# Changing a minibinder against an Actinomycetota NUDIX domain-containing protein

The target was a NUDIX domain-containing protein from Actinomycetota.

Target sequence: MPPHPVDGDAGGRAASAAAEPVEVVGRDGTVERVVGRAEMRAGHLRHRCTYVVVVDAEERVVVHQRAAWKDVWPSRWDLAFGGVVDVGEGWLDAARRELAEEAGIEADLVEVATGTYDDDDVSLLGHVFVARHDGPFTFPDGEVVASDRVPLTEVEAWISGRPHCPDAVALALPATTAWIRPDR

Starting binder: NPYEEYEDIKGAAKLPAAMLKKGQGSKEELIKEIKEGSKAIEDFAKKYPEYKEDADKQLKKLAEAIKKAKQ

All structures and outcomes described here were predicted by a structural model, and none was verified by experiment.

## Q24→K

The bottom line on Q24→K was far poorer predicted binding than for the parent, the best design so far. Binder Q24, in the loop after the first helix, had rested against target R33 and V34 and hydrogen-bonded to the V34 backbone. The mutant could not be placed reliably on the target. Glutamine's neutral amide probably suited that backbone, whereas lysine would bring a positive charge close to R33.

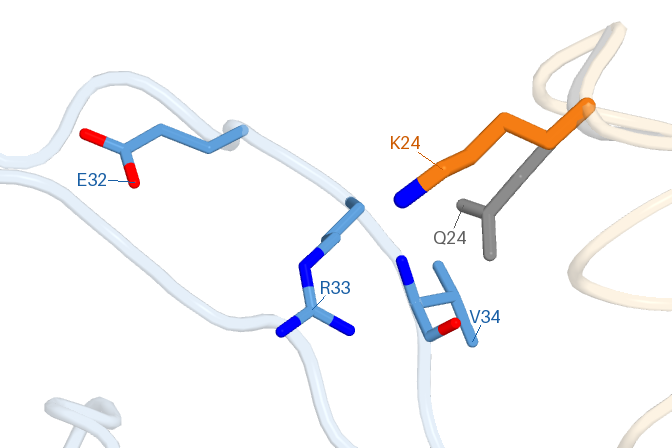
Q24→K, overlaid on the parent's pose near target E32, R33 and V34, with the old side chain gray, the new one orange and target residues blue. Only one of the repeated predictions is pictured each time, with dashes for its possible hydrogen bonds; a bond that most other predictions lack is treated as absent in the text.

## E4→S, M19→F, E50→R and Y51→F

Edited by E4→S, M19→F, E50→R and Y51→F, the binder was expected to bind much less strongly. In the parent, binder E4 lay against target R13, binder M19 against target V34, and binder E50 and Y51 against target P3. No dependable complex emerged. Removing an acid beside an arginine may have hurt, but no single change could be blamed.

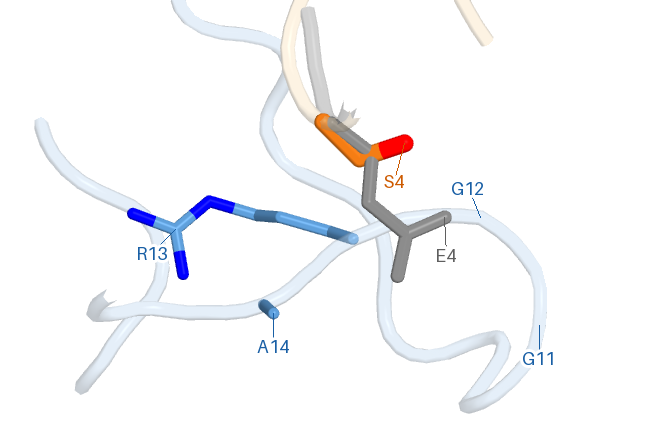
E4→S, overlaid on the parent's pose near target G11, G12, R13 and A14.

## E4→A, E7→F, K14→M and L15→F

When we introduced E4→A, E7→F, K14→M and L15→F, we saw much looser predicted binding, with no trustworthy pose. Binder E4 had touched target R13, while binder E7 only grazed target A17. Binder K14 had formed a salt bridge with target E20, which methionine cannot do, and binder L15 had nestled against target A19, P21, V35 and G36. Lost charge pairing and crowding were both plausible causes.

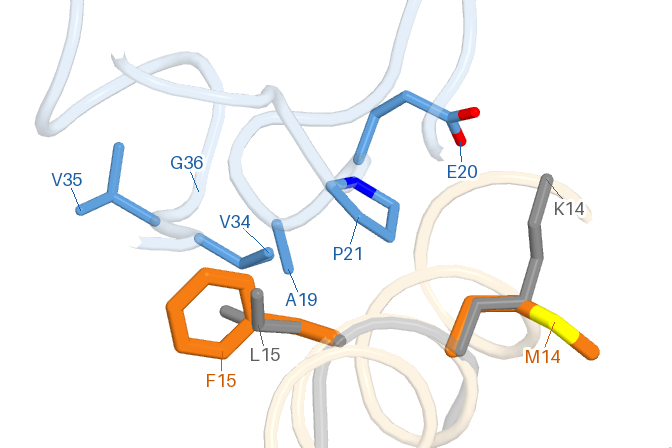
L15→F and K14→M, overlaid on the parent's pose near target A19, E20, P21, V34, V35 and G36.

## A18→F and E53→M

My read on A18→F with E53→M was a probable large loss in predicted affinity. Binder A18 had sat against target P21, whereas binder E53 only brushed target M1. The mutant's position was uncertain. A ring may not have fitted where a methyl group had, though the pair was not separated.

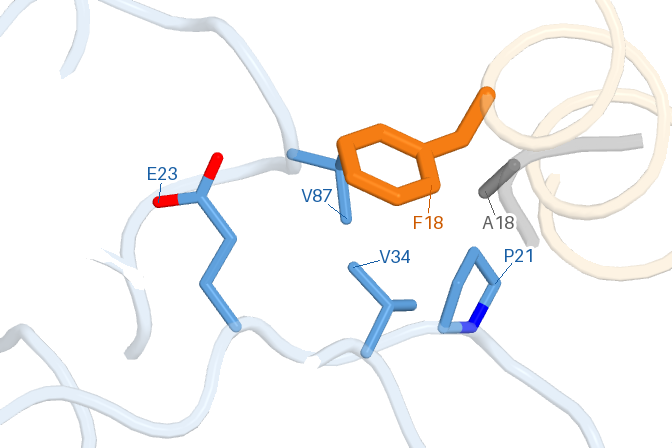
A18→F beside target P21, E23, V34 and V87.

## K14→N, A18→K, Y51→H and E53→L

For the mutant with K14→N, A18→K, Y51→H and E53→L, the result was a large computed loss relative to the parent. Again no binding arrangement was convincing. Asparagine could not replace binder K14's salt bridge to target E20, and lysine at binder position 18 put a long, charged chain by the nonpolar target P21. The changes at the binder's contacts with target P3 and M1 could also have contributed.

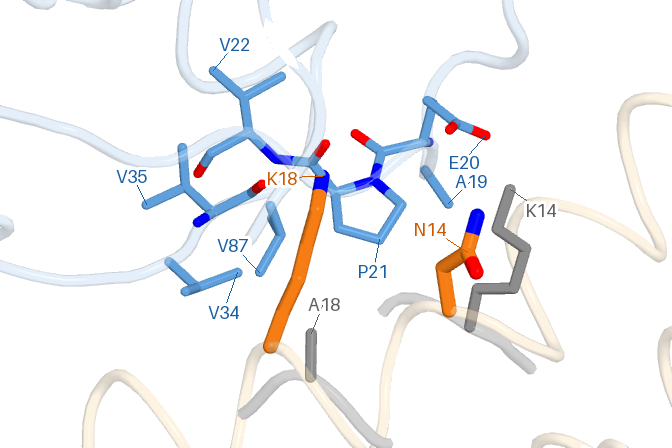
A18→K and K14→N, overlaid on the parent's pose near target A19, E20, P21, V22, V34, V35 and V87.

## M19→Y

It seemed that M19→Y left predicted affinity far lower. Binder M19 had leaned on target V34, and this change alone left the model unsure of the complex. A rigid aromatic ring perhaps could not adapt to that surface as flexible methionine did, which would also fit the earlier mutant containing M19→F.

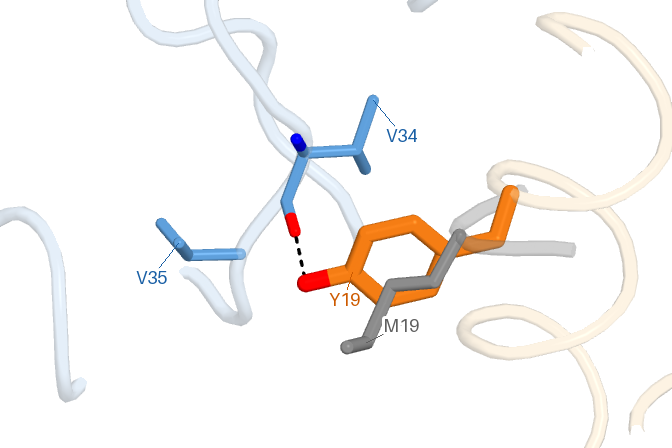
M19→Y beside target V34 and V35.

## E7→F, D8→E, K22→L and Q58→E

The bottom line on E7→F, D8→E, K22→L and Q58→E was improved predicted binding, and this mutant became the parent. Binder F7 now met target P2. Binder D8 had only skimmed target A17 and A18, but the longer E8 settled on A17 and hydrogen-bonded to that target A18's backbone. Binder L22 exchanged lysine's hydrogen bond to the target V31 backbone for packing against target V31, R33 and V34, a largely nonpolar patch suited to leucine.

Binder position 58 made no lasting contact either way, and binder M19 lost touch with target V34. Better reach and nonpolar packing probably helped, but the credit belonged to the set.

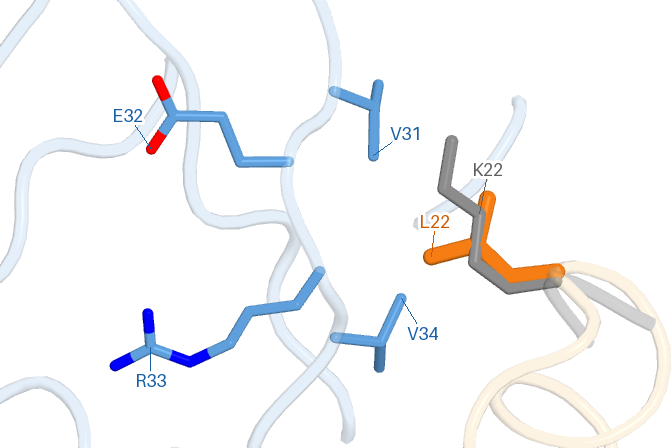
K22→L beside target V31, E32, R33 and V34.

## E8→W and Q24→L

With E8→W and Q24→L, the binder was predicted to bind far less strongly than its new parent, and could not be positioned with confidence. Binder E8 and Q24 had hydrogen-bonded to the target backbone at A18 and V34, respectively. Leucine's side chain cannot form such a bond, and tryptophan differs greatly from glutamate in shape and polarity, so either change might have been responsible.

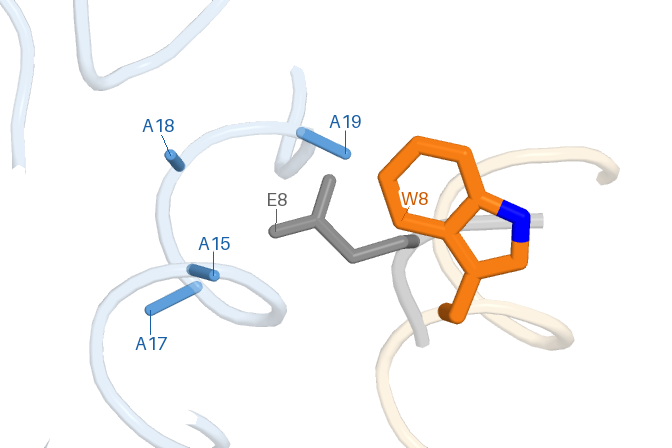
E8→W beside target A15, A17, A18 and A19.

## K68→E

On introducing K68→E, we saw tighter predicted binding, and the change was carried forward. Neither residue at this position in the binder's third helix kept contact with the target, so the contacts did not explain the gain. A more negative overall charge or an effect on the helix was possible.

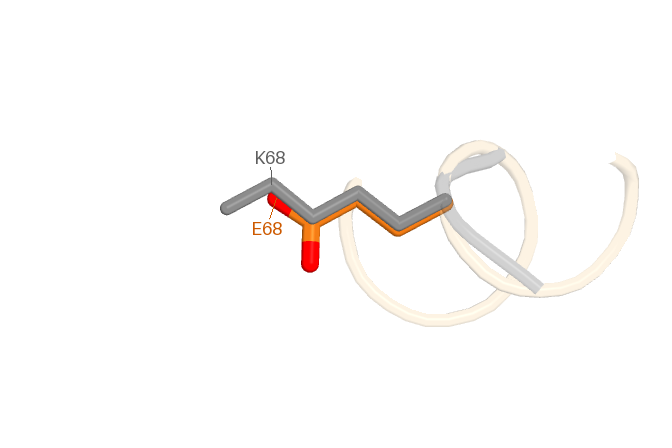
K68→E, with no target residue close enough to be drawn.

## P16→A and L22→Y

My read on P16→A with L22→Y was probably no real difference in predicted affinity, so the parent stayed. Binder position 16 remained clear of the target. Binder Y22 kept leucine's contacts with target V31 and V34, gave up target R33 and hydrogen-bonded to target E23. This may have been an even trade.

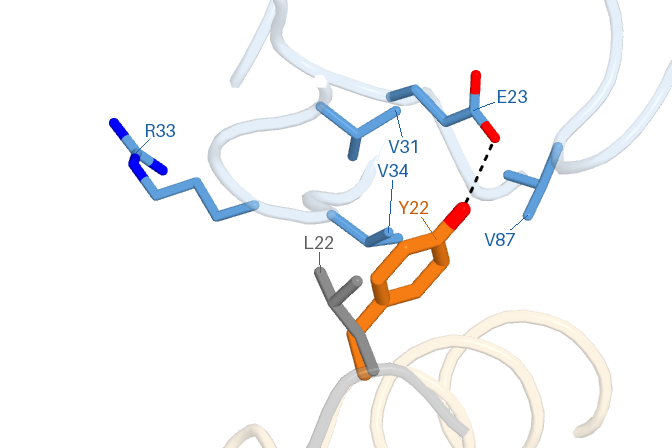
L22→Y beside target E23, V31, R33, V34 and V87.

## A18→M

The A18→M mutant showed a large computed loss in binding relative to the parent. Binder M18 still touched target P21 and also reached target V87, while binder Y3 picked up target G11. However, binder L22 came away from target V31 and R33. The larger side chain may have wedged the helix off that patch, consistent with the mutants carrying phenylalanine or lysine here. A new contact can cost more than it brings.

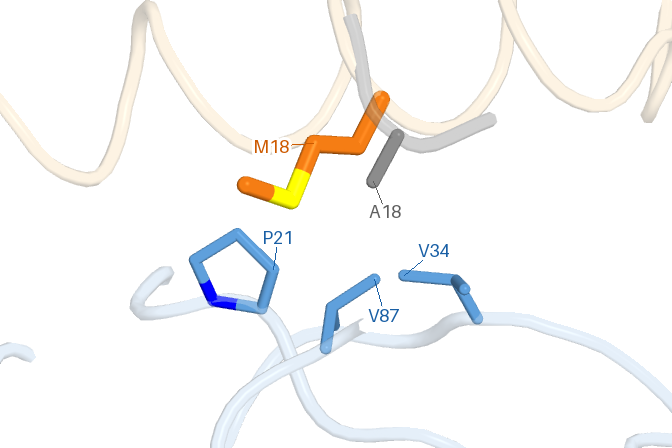
A18→M beside target P21, V34 and V87.

## P16→A and Y51→W

It appeared that P16→A with Y51→W left predicted affinity higher, and both changes were kept. Binder Y51 had rested on target P3, whereas W51 lay against target H4. Binder E8 gained packing on target A18 and a hydrogen bond to the target A19 backbone. Meanwhile, binder Y3 left target P3 and H4, and binder F7 left target P2.

The broad indole may have suited the histidine ring. Binder A16 stayed off the target, but alanine favors a helix more than proline does and may have steadied it. Neither change was tested alone.

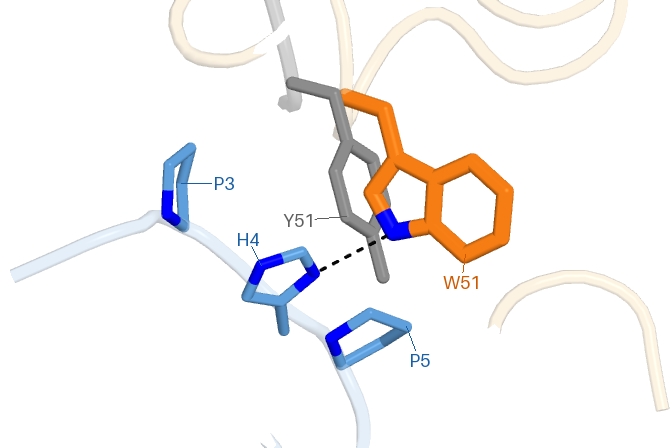
Y51→W beside target P3, H4 and P5.

## F7→V

The bottom line on F7→V was much poorer predicted binding. In this parent, binder F7 covered A10 and A14 in a target helix, while V7 touched target A15 and A17 instead. Binder W51 gained target P2, but binder E8 lost its packing on target A18 and its bond to the A19 backbone. The large ring had probably helped hold this stretch of the target in place.

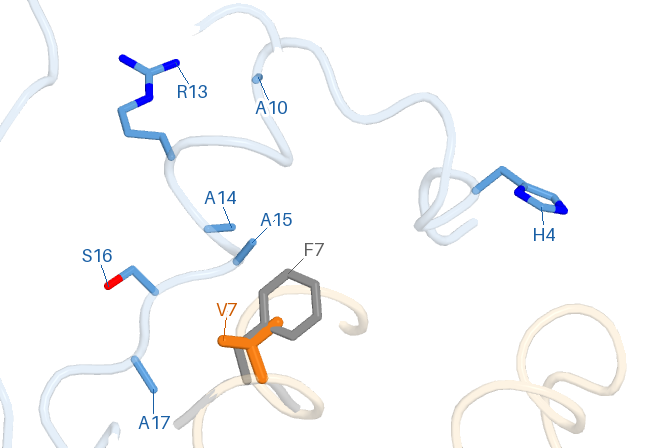
F7→V beside target H4, A10, R13, A14, A15, S16 and A17.

## Q24→M and D54→V

Edited by Q24→M and D54→V, the binder was expected to bind much less strongly, and no reliable pose was found. Binder D54 had no persistent target contact in this parent, while binder Q24 still touched target R33 and bonded to the V34 backbone. Like lysine and leucine, methionine lacks the amide, making Q24→M the likelier cause, although D54→V could not be excluded.

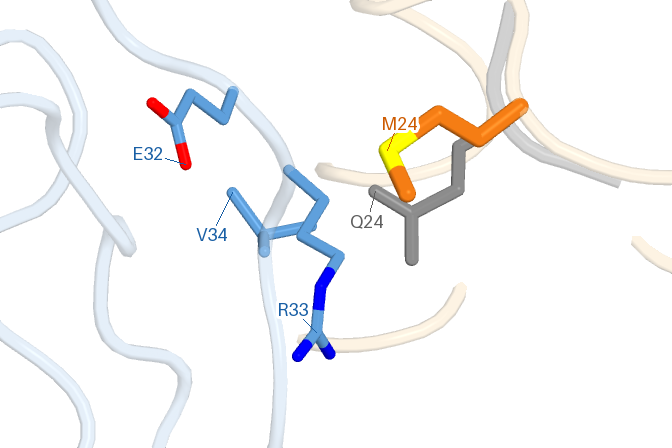
Q24→M, overlaid on the parent's pose near target E32, R33 and V34.

## L15→Y

When we introduced L15→Y, we saw far looser predicted binding. Binder L15 had fitted among target P21, V34 and V35, and the mutant had no well-defined placement. This nonpolar site probably lacked room for an aromatic ring, in keeping with the earlier mutant containing L15→F.

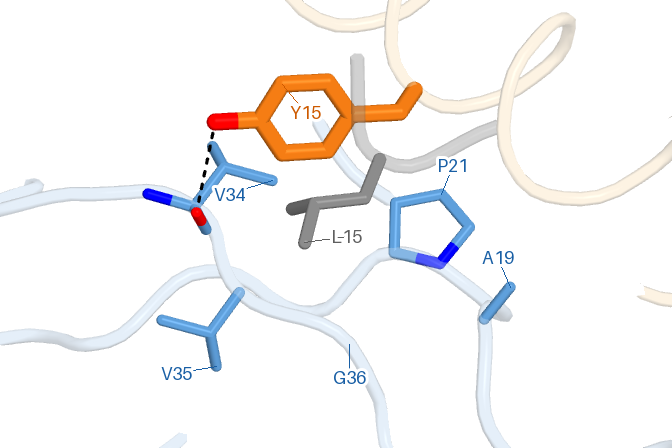
L15→Y beside target A19, P21, V34, V35 and G36.

## The overall best design

The best design carried E7→F, D8→E, P16→A, K22→L, Y51→W, Q58→E and K68→E. It was predicted to bind far better than the starting binder, with a confidently modelled interface.

Final binder: NPYEEYFEIKGAAKLAAAMLKLGQGSKEELIKEIKEGSKAIEDFAKKYPEWKEDADKELKKLAEAIKEAKQ

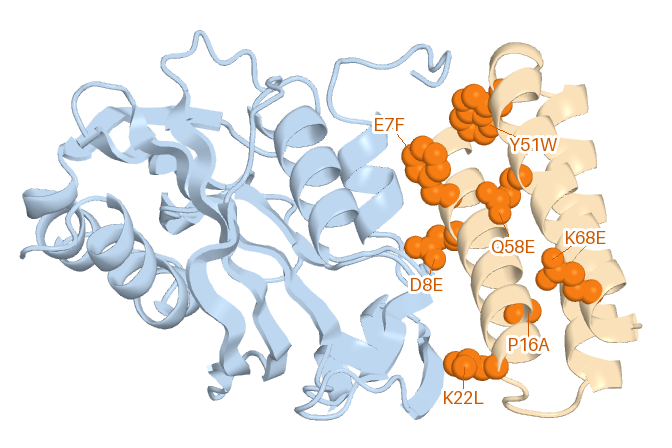
The whole final complex, with the target pale blue, the binder pale orange and side chains that differ from the start as orange spheres.

## What this target wants from a binder

The predictions favored an interface carried mainly by the binder's first helix and the following loop. Against target P21, V34 and V35, they favored leucine at binder position 15, with a small alanine nearby at 18. Binder position 22 accepted leucine or, apparently, tyrosine over target V31 and V34. Large rings suited binder position 7, against target A10 and A14, and probably 51, against target H4, while binder Y3 rested on target V6.

The favored polar contacts were binder Q24 with the target V34 backbone and binder E8 with the target A18 and A19 backbone. Salt bridges joined binder E4 to target R13 and binder K14 to target E20, although positions 4, 8 and 14 were only ever changed alongside others. Away from the interface, glutamate was preferred to lysine at binder position 68.

On the binder, the predictions argued against aromatic rings at 15 or 19, larger side chains at 18, shrinking F7 to valine and giving up the amide of Q24.